# Editing a minibinder against the methyltransferase RlmB

The target was 23S rRNA (guanosine(2251)-2'-O)-methyltransferase RlmB from Alphaproteobacteria, and the starting design was a 64-residue minibinder. All structures here were computed, and every statement about binding comes from a prediction about the interface, with nothing measured.

Target sequence: MNKPVRNRPRGKQARQSQSRPDGPVWLWGSHAVLAALANPARAHKRLVATENAARRLGLPDAEGLTIREIDRLLPPGAVHQGVALLTAPLEPLALDDLIAAAPARVCILDQVSDPHNLGAIFRSAAAFAFGGIILQTRHSPPVTGTLAKSAAGAVDLVSEVRVVNIARALTALDTAGYHTVGLAGDAELDIGAAVAGRPRVAIALGAEGAGLRPSVAGACHQIARIAMPGPVESLNVSNAAAIAFHETARGAISPQ

Starting design: MKSEREERRERIIDRMQSYLSRIPYLARRLERAGKDPGDDTNRELRRQLGQEILKLARLIERAR

The starting design met the target with two helices. On the binder's first helix, S18, S21 and R22 formed hydrogen bonds to the target backbone at G218 and from C220 to I223, where a loop runs into a strand. Binder Y25 lay against target A184, D186, A217 and I223. Farther along, binder R28 and R32 formed salt bridges with target E188 and D186, respectively, while binder R29 reached the backbone of target L212. From the binder's second helix, E44, L45 and Q48 gathered around target P214.

Each variant was made from the current lead, meaning the best design up to that point, and compared with it.

## 1. Y25W

With Y25W, the binder was predicted to hold the target less firmly. The tyrosine, on the binder's first helix, had rested among target A184, D186, A217 and I223. The tryptophan variant could not be placed reliably, so its contacts were unknown. The larger indole ring may have been hard to fit there, and it also lacked the tyrosine's hydroxyl. The starting design remained the lead.

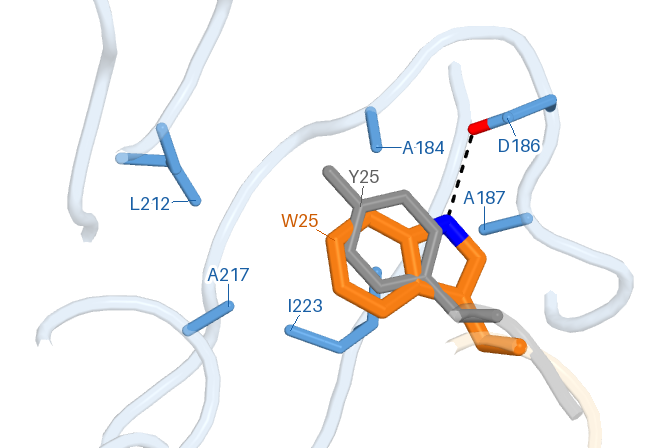
Y25W is shown near target A184, D186, A217 and I223, with the old side chain in gray, the new one in orange and target residues in blue. Only one of the repeated predictions is pictured each time, with dashes for its possible hydrogen bonds; the text goes by what most predictions agree on, which may be fewer bonds.

## 2. L45F

Relative to the current lead, L45F weakened the predicted association with the target. The leucine, on the binder's second helix, had made a nonpolar contact with the ring of target P214. Aromatic rings often sit well against proline, but this variant yielded no trustworthy arrangement of the two proteins. Phenylalanine was possibly too bulky or too flat to stand in for leucine, and the edit was dropped.

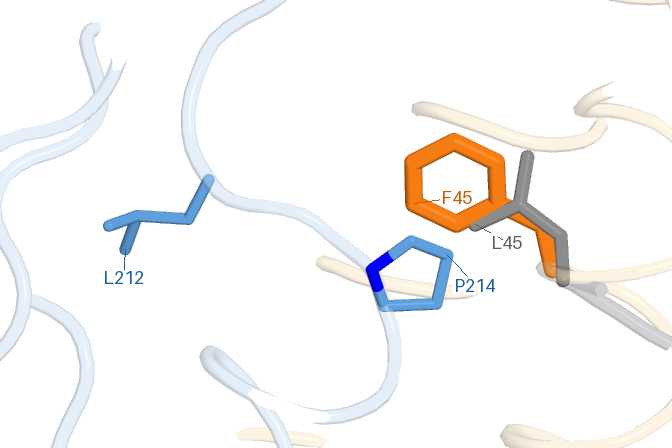
L45F is shown beside target L212 and P214.

## 3. E44I

For the E44I variant, binding was expected to decrease relative to the current lead. Binder E44 had also leaned on target P214, without forming a salt bridge. A hydrophobic side chain might seem a natural partner for proline, yet the model left this complex unresolved. Isoleucine branches at its beta carbon, and that bulk close to the backbone may have suited the helical position poorly. Glutamate stayed.

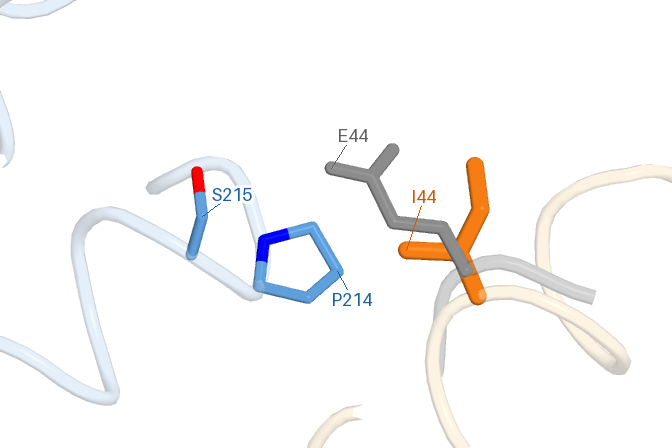
E44I is shown beside target P214 and S215.

## 4. E44T

The E44T variant was predicted to lose affinity for the target. Threonine offered a smaller, polar replacement for the glutamate next to target P214, but again no dependable binding geometry emerged. Threonine and isoleucine differ in polarity and share a beta branch, which suggested a problem of shape or helix preference. The lead was unchanged.

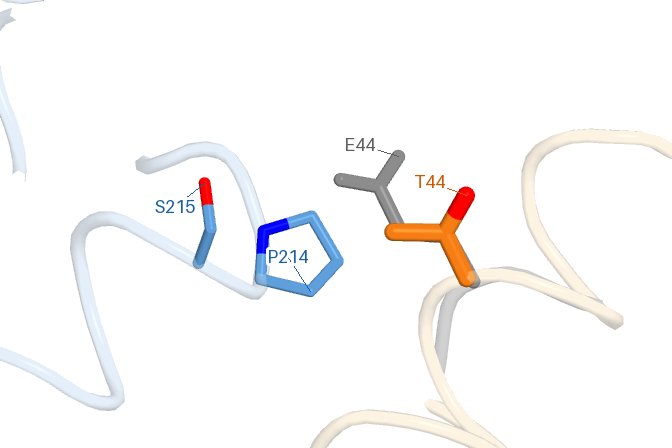
E44T is shown with target P214 and S215.

## 5. L45A

With L45A, the binder held the target far less firmly in the prediction. Alanine removed most of the side chain that had covered target P214, and the variant had no well-defined position on the target. Since both a larger and a smaller residue had fared worse, binder position 45 appeared to need a nonpolar group of about leucine's size. Leucine was retained.

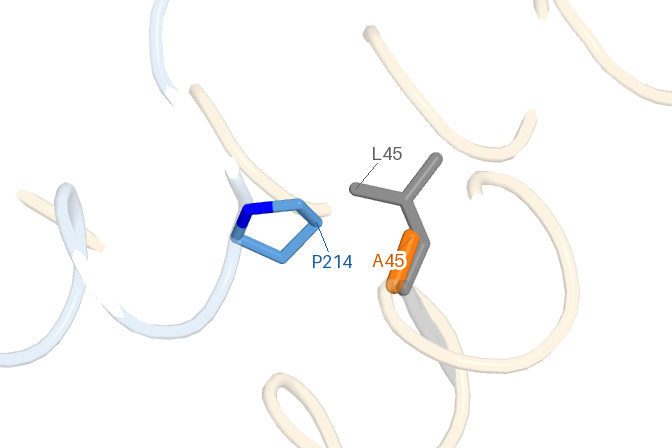
L45A is shown next to target P214.

## 6. R29N

Relative to the current lead, R29N greatly weakened the computed association. Binder R29 had extended from the first helix to form a hydrogen bond with the backbone of target L212, in a loop. The asparagine variant gave no reliable structure of the complex. Asparagine can also donate hydrogen bonds, but it is uncharged and much shorter, and probably could not span the gap. The edit was set aside.

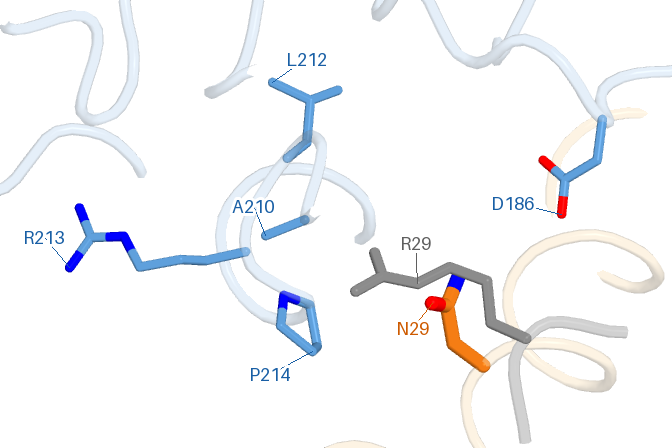
R29N is shown near target D186, L212, R213 and P214.

## 7. S18G

For the S18G variant, binding was expected to increase over the current lead. The serine, on the binder's first helix, had touched target H221 and formed a hydrogen bond to its backbone, whereas glycine only grazed that residue. A backbone hydrogen bond appeared between binder D14 and target H221, and binder R22 lost its bond to the backbone of target G218.

Glycine usually costs a helix some stability, but removing the side chain may have let this one settle differently against the target loop. The exchange of contacts did not fully explain the gain. S18G was carried forward in the new lead.

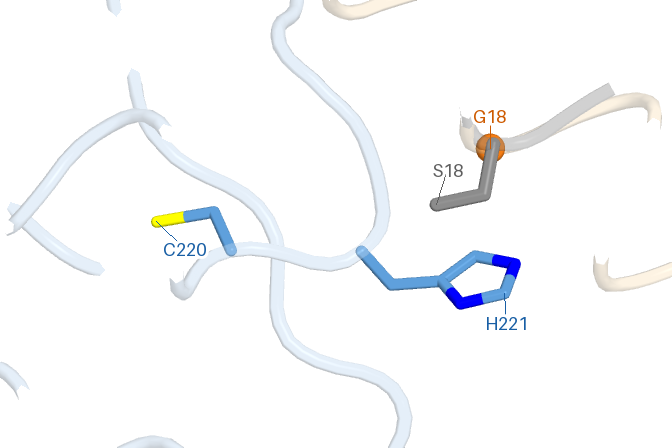
S18G is shown beside target C220 and H221.

## 8. R22Y

The R22Y variant was predicted to lose much of the lead's affinity. Binder R22 had lain against target G218 and formed hydrogen bonds to the backbone of target C220 and H221. With tyrosine, the binder's placement became uncertain. Backbone carbonyls near the end of a helix, as here, tend to welcome a flexible, positively charged donor, and a rigid neutral ring was probably a poor substitute. The lead stood.

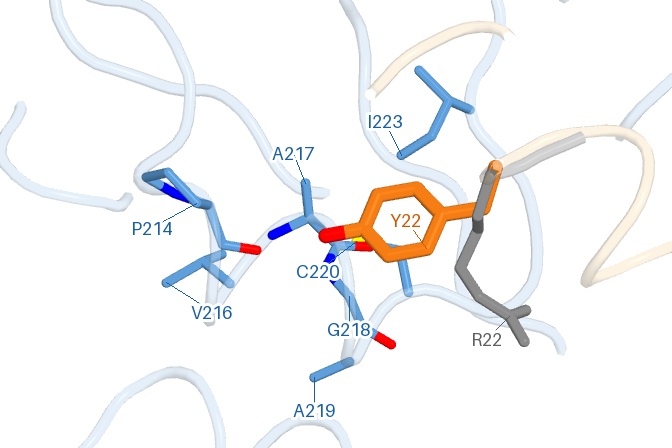
R22Y is shown with the variant laid onto the earlier design's pose, near target A217, G218, C220 and I223.

## 9. R22K

With R22K, the binder was predicted to hold the target more firmly. Where arginine had bonded to the backbone of target C220 and H221, lysine bonded to that of G218 and C220 and nestled against all three residues. Elsewhere, binder R15 gained a salt bridge with target D174, along with a hydrogen bond and close contact with target H221.

Lysine preserved the positive charge and flexibility, and its compact tip may have fitted this stretch of backbone better. The new R15 contacts could also have contributed. The variant, carrying S18G and R22K, became the lead.

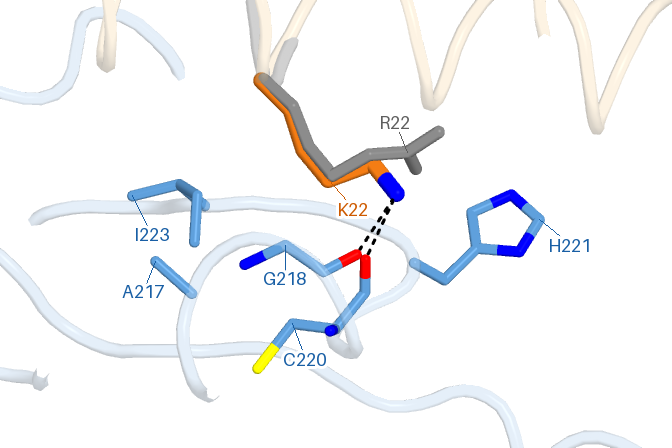
R22K is shown among target G218, C220, H221 and I223.

## 10. K22L

Relative to the current lead, K22L weakened the modelled association. Leucine touched target G218 and I223 but could not replace the lysine's hydrogen bonds to the backbone of target G218 and C220. Binder S21 also lost its contact with target Q222. Together with the tyrosine result, this suggested that binder position 22 needed a positively charged donor more than nonpolar bulk. Lysine was kept.

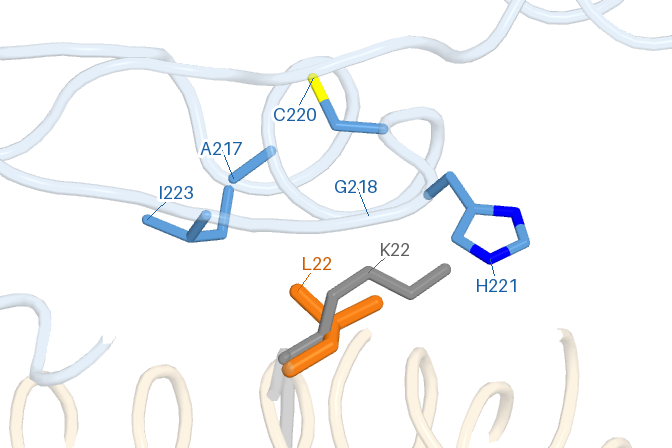
K22L is shown among target G218, C220, H221 and I223.

## 11. S21N

For the S21N variant, binding was expected to increase relative to the current lead. Like the serine before it on the binder's first helix, asparagine rested against target Q222 and formed a hydrogen bond to the backbone of target I223. Binder K22 lost its close packing with target G218, C220 and H221 but kept its hydrogen bonds.

These contacts did not account for the improvement. An amide can pair well with the exposed edge of a strand, so better bonding geometry was one possibility. S21N joined S18G and R22K in the lead.

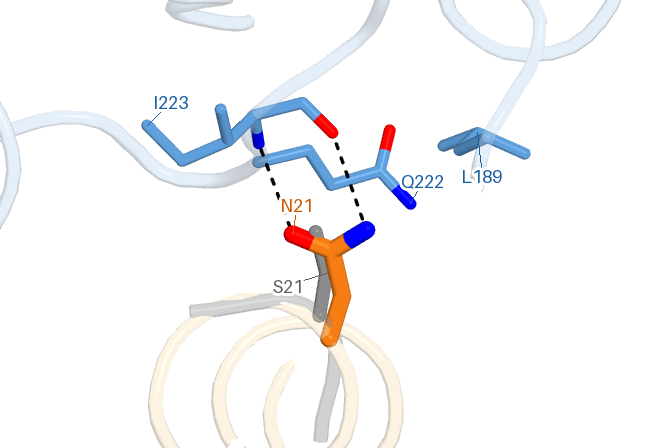
S21N is shown beside target L189, Q222 and I223.

## 12. R32K

The R32K variant was predicted to keep about the affinity of the current lead. Binder R32, on the first helix, had both lain against target D186 and formed a salt bridge with it. Lysine preserved the salt bridge without the packing, which suggested that the charge pairing mattered more than the shape of the side chain. With no clear gain, the edit was not adopted.

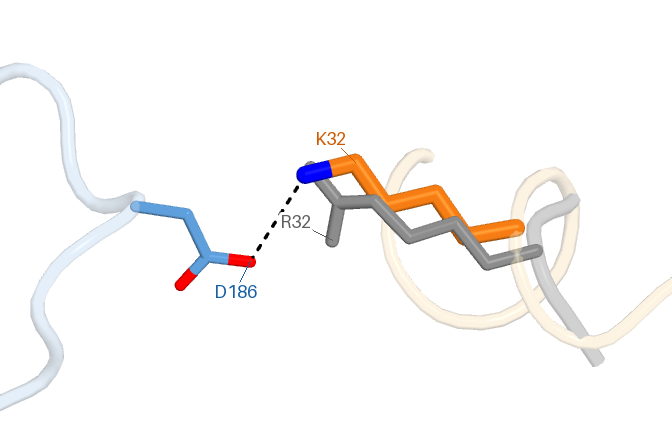
R32K is shown next to target D186.

## 13. R29H

With R29H, the binder held the target less firmly in the model. Histidine formed a hydrogen bond with target D186 in place of the arginine's bond to the backbone of target L212. Binder R28 and R32 lost their packing with target E188 and D186, respectively. Meanwhile, binder K22 regained packing with target C220 and H221, and binder Y25 with target A217.

The additions evidently did not offset the losses. Like asparagine, histidine is shorter than arginine and mostly neutral, which supported the idea that this position needed reach and perhaps charge. Arginine stayed.

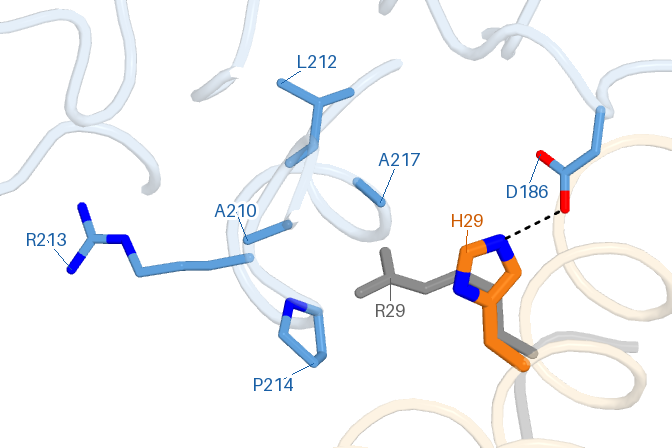
R29H is shown near target D186, L212, P214 and A217.

## 14. E44A

Relative to the current lead, E44A left the predicted association essentially unaltered. Alanine still touched target P214, as glutamate had, although binder R32 lost its packing with target D186. The glutamate's charge therefore seemed dispensable. Alanine is unbranched and favors helices, consistent with beta branching having been the trouble with isoleucine and threonine, though those were tried on an earlier lead. The edit was not carried forward.

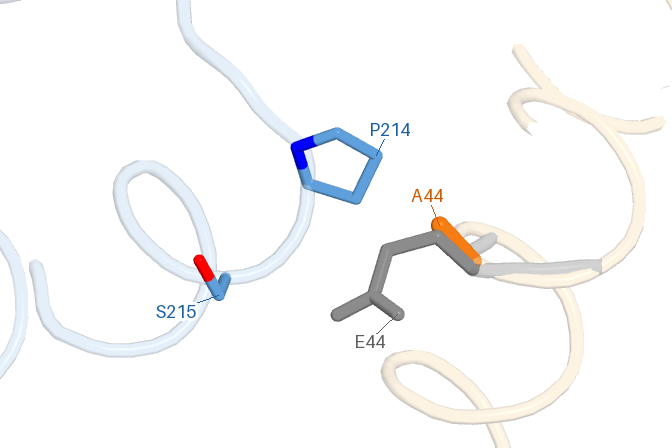
E44A is shown beside target P214 and S215.

## 15. Y25F

For the Y25F variant, binding was expected to decrease relative to the current lead. Phenylalanine sat against target A184 and I223, just as tyrosine did in the lead. However, binder R29 lost its hydrogen bond to the backbone of target L212, and binder R32 its packing with target D186. Binder K22 regained packing with target G218, C220 and H221.

The tyrosine hydroxyl had shown no hydrogen bond to the target, so its role was unclear. It may have helped position the neighboring binder side chains, something neither phenylalanine nor tryptophan seemed to reproduce. Tyrosine was retained.

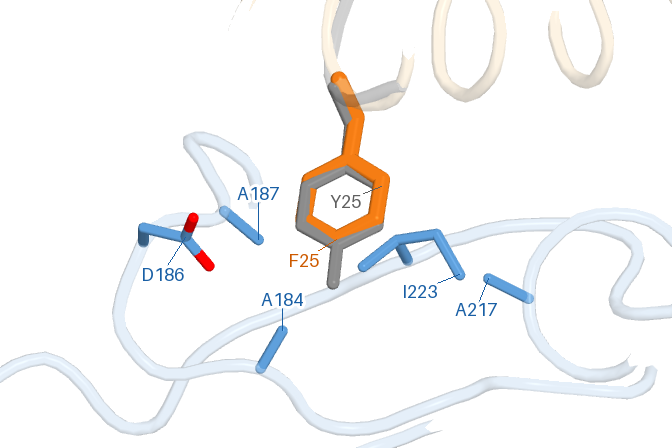
Y25F is shown among target A184, D186, A217 and I223.

## The resulting design

The best design overall carried S18G, S21N and R22K. It was predicted to bind far better than the starting design, and its interface was modelled with confidence.

Final design: MKSEREERRERIIDRMQGYLNKIPYLARRLERAGKDPGDDTNRELRRQLGQEILKLARLIERAR

Beyond the contacts already described, binder D14 formed a salt bridge with target R198. On the binder's second helix, Q48 touched target P214, S215 and G218, and E52 also lay against target G218.

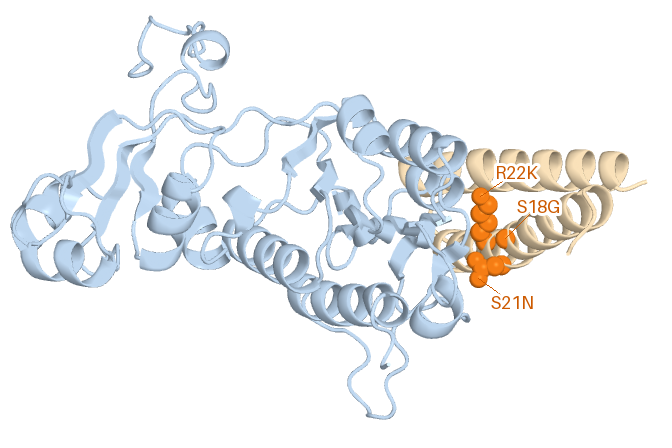
The whole final complex is shown with the target in pale blue, the binder in pale orange and the side chains that differ from the start as orange spheres.

## What this target wants from a binder

The predictions favored a binder whose first helix supplied hydrogen bonds to exposed target backbone. Lysine was preferred at binder position 22, facing target G218 and C220, and asparagine at 21, facing target I223. Position 29 called for arginine, long enough to reach target L212. Glycine did better than serine at binder position 18, beside target H221.

Nonpolar contact centered on binder Y25, against target A184 and I223, and binder L45, against target P214. Both were preferred to every replacement tried. Binder position 44 accepted glutamate or alanine. Around these, the models paired basic binder residues with acidic target residues: R15 with D174, R28 with E188, and arginine or lysine at 32 with D186. Binder positions 15 and 28 were never varied, so their importance was untested.

The predictions argued against tyrosine or leucine at binder position 22, shorter neutral side chains at 29, other aromatic residues at 25, beta-branched residues at 44, and a much smaller or bulkier residue at 45.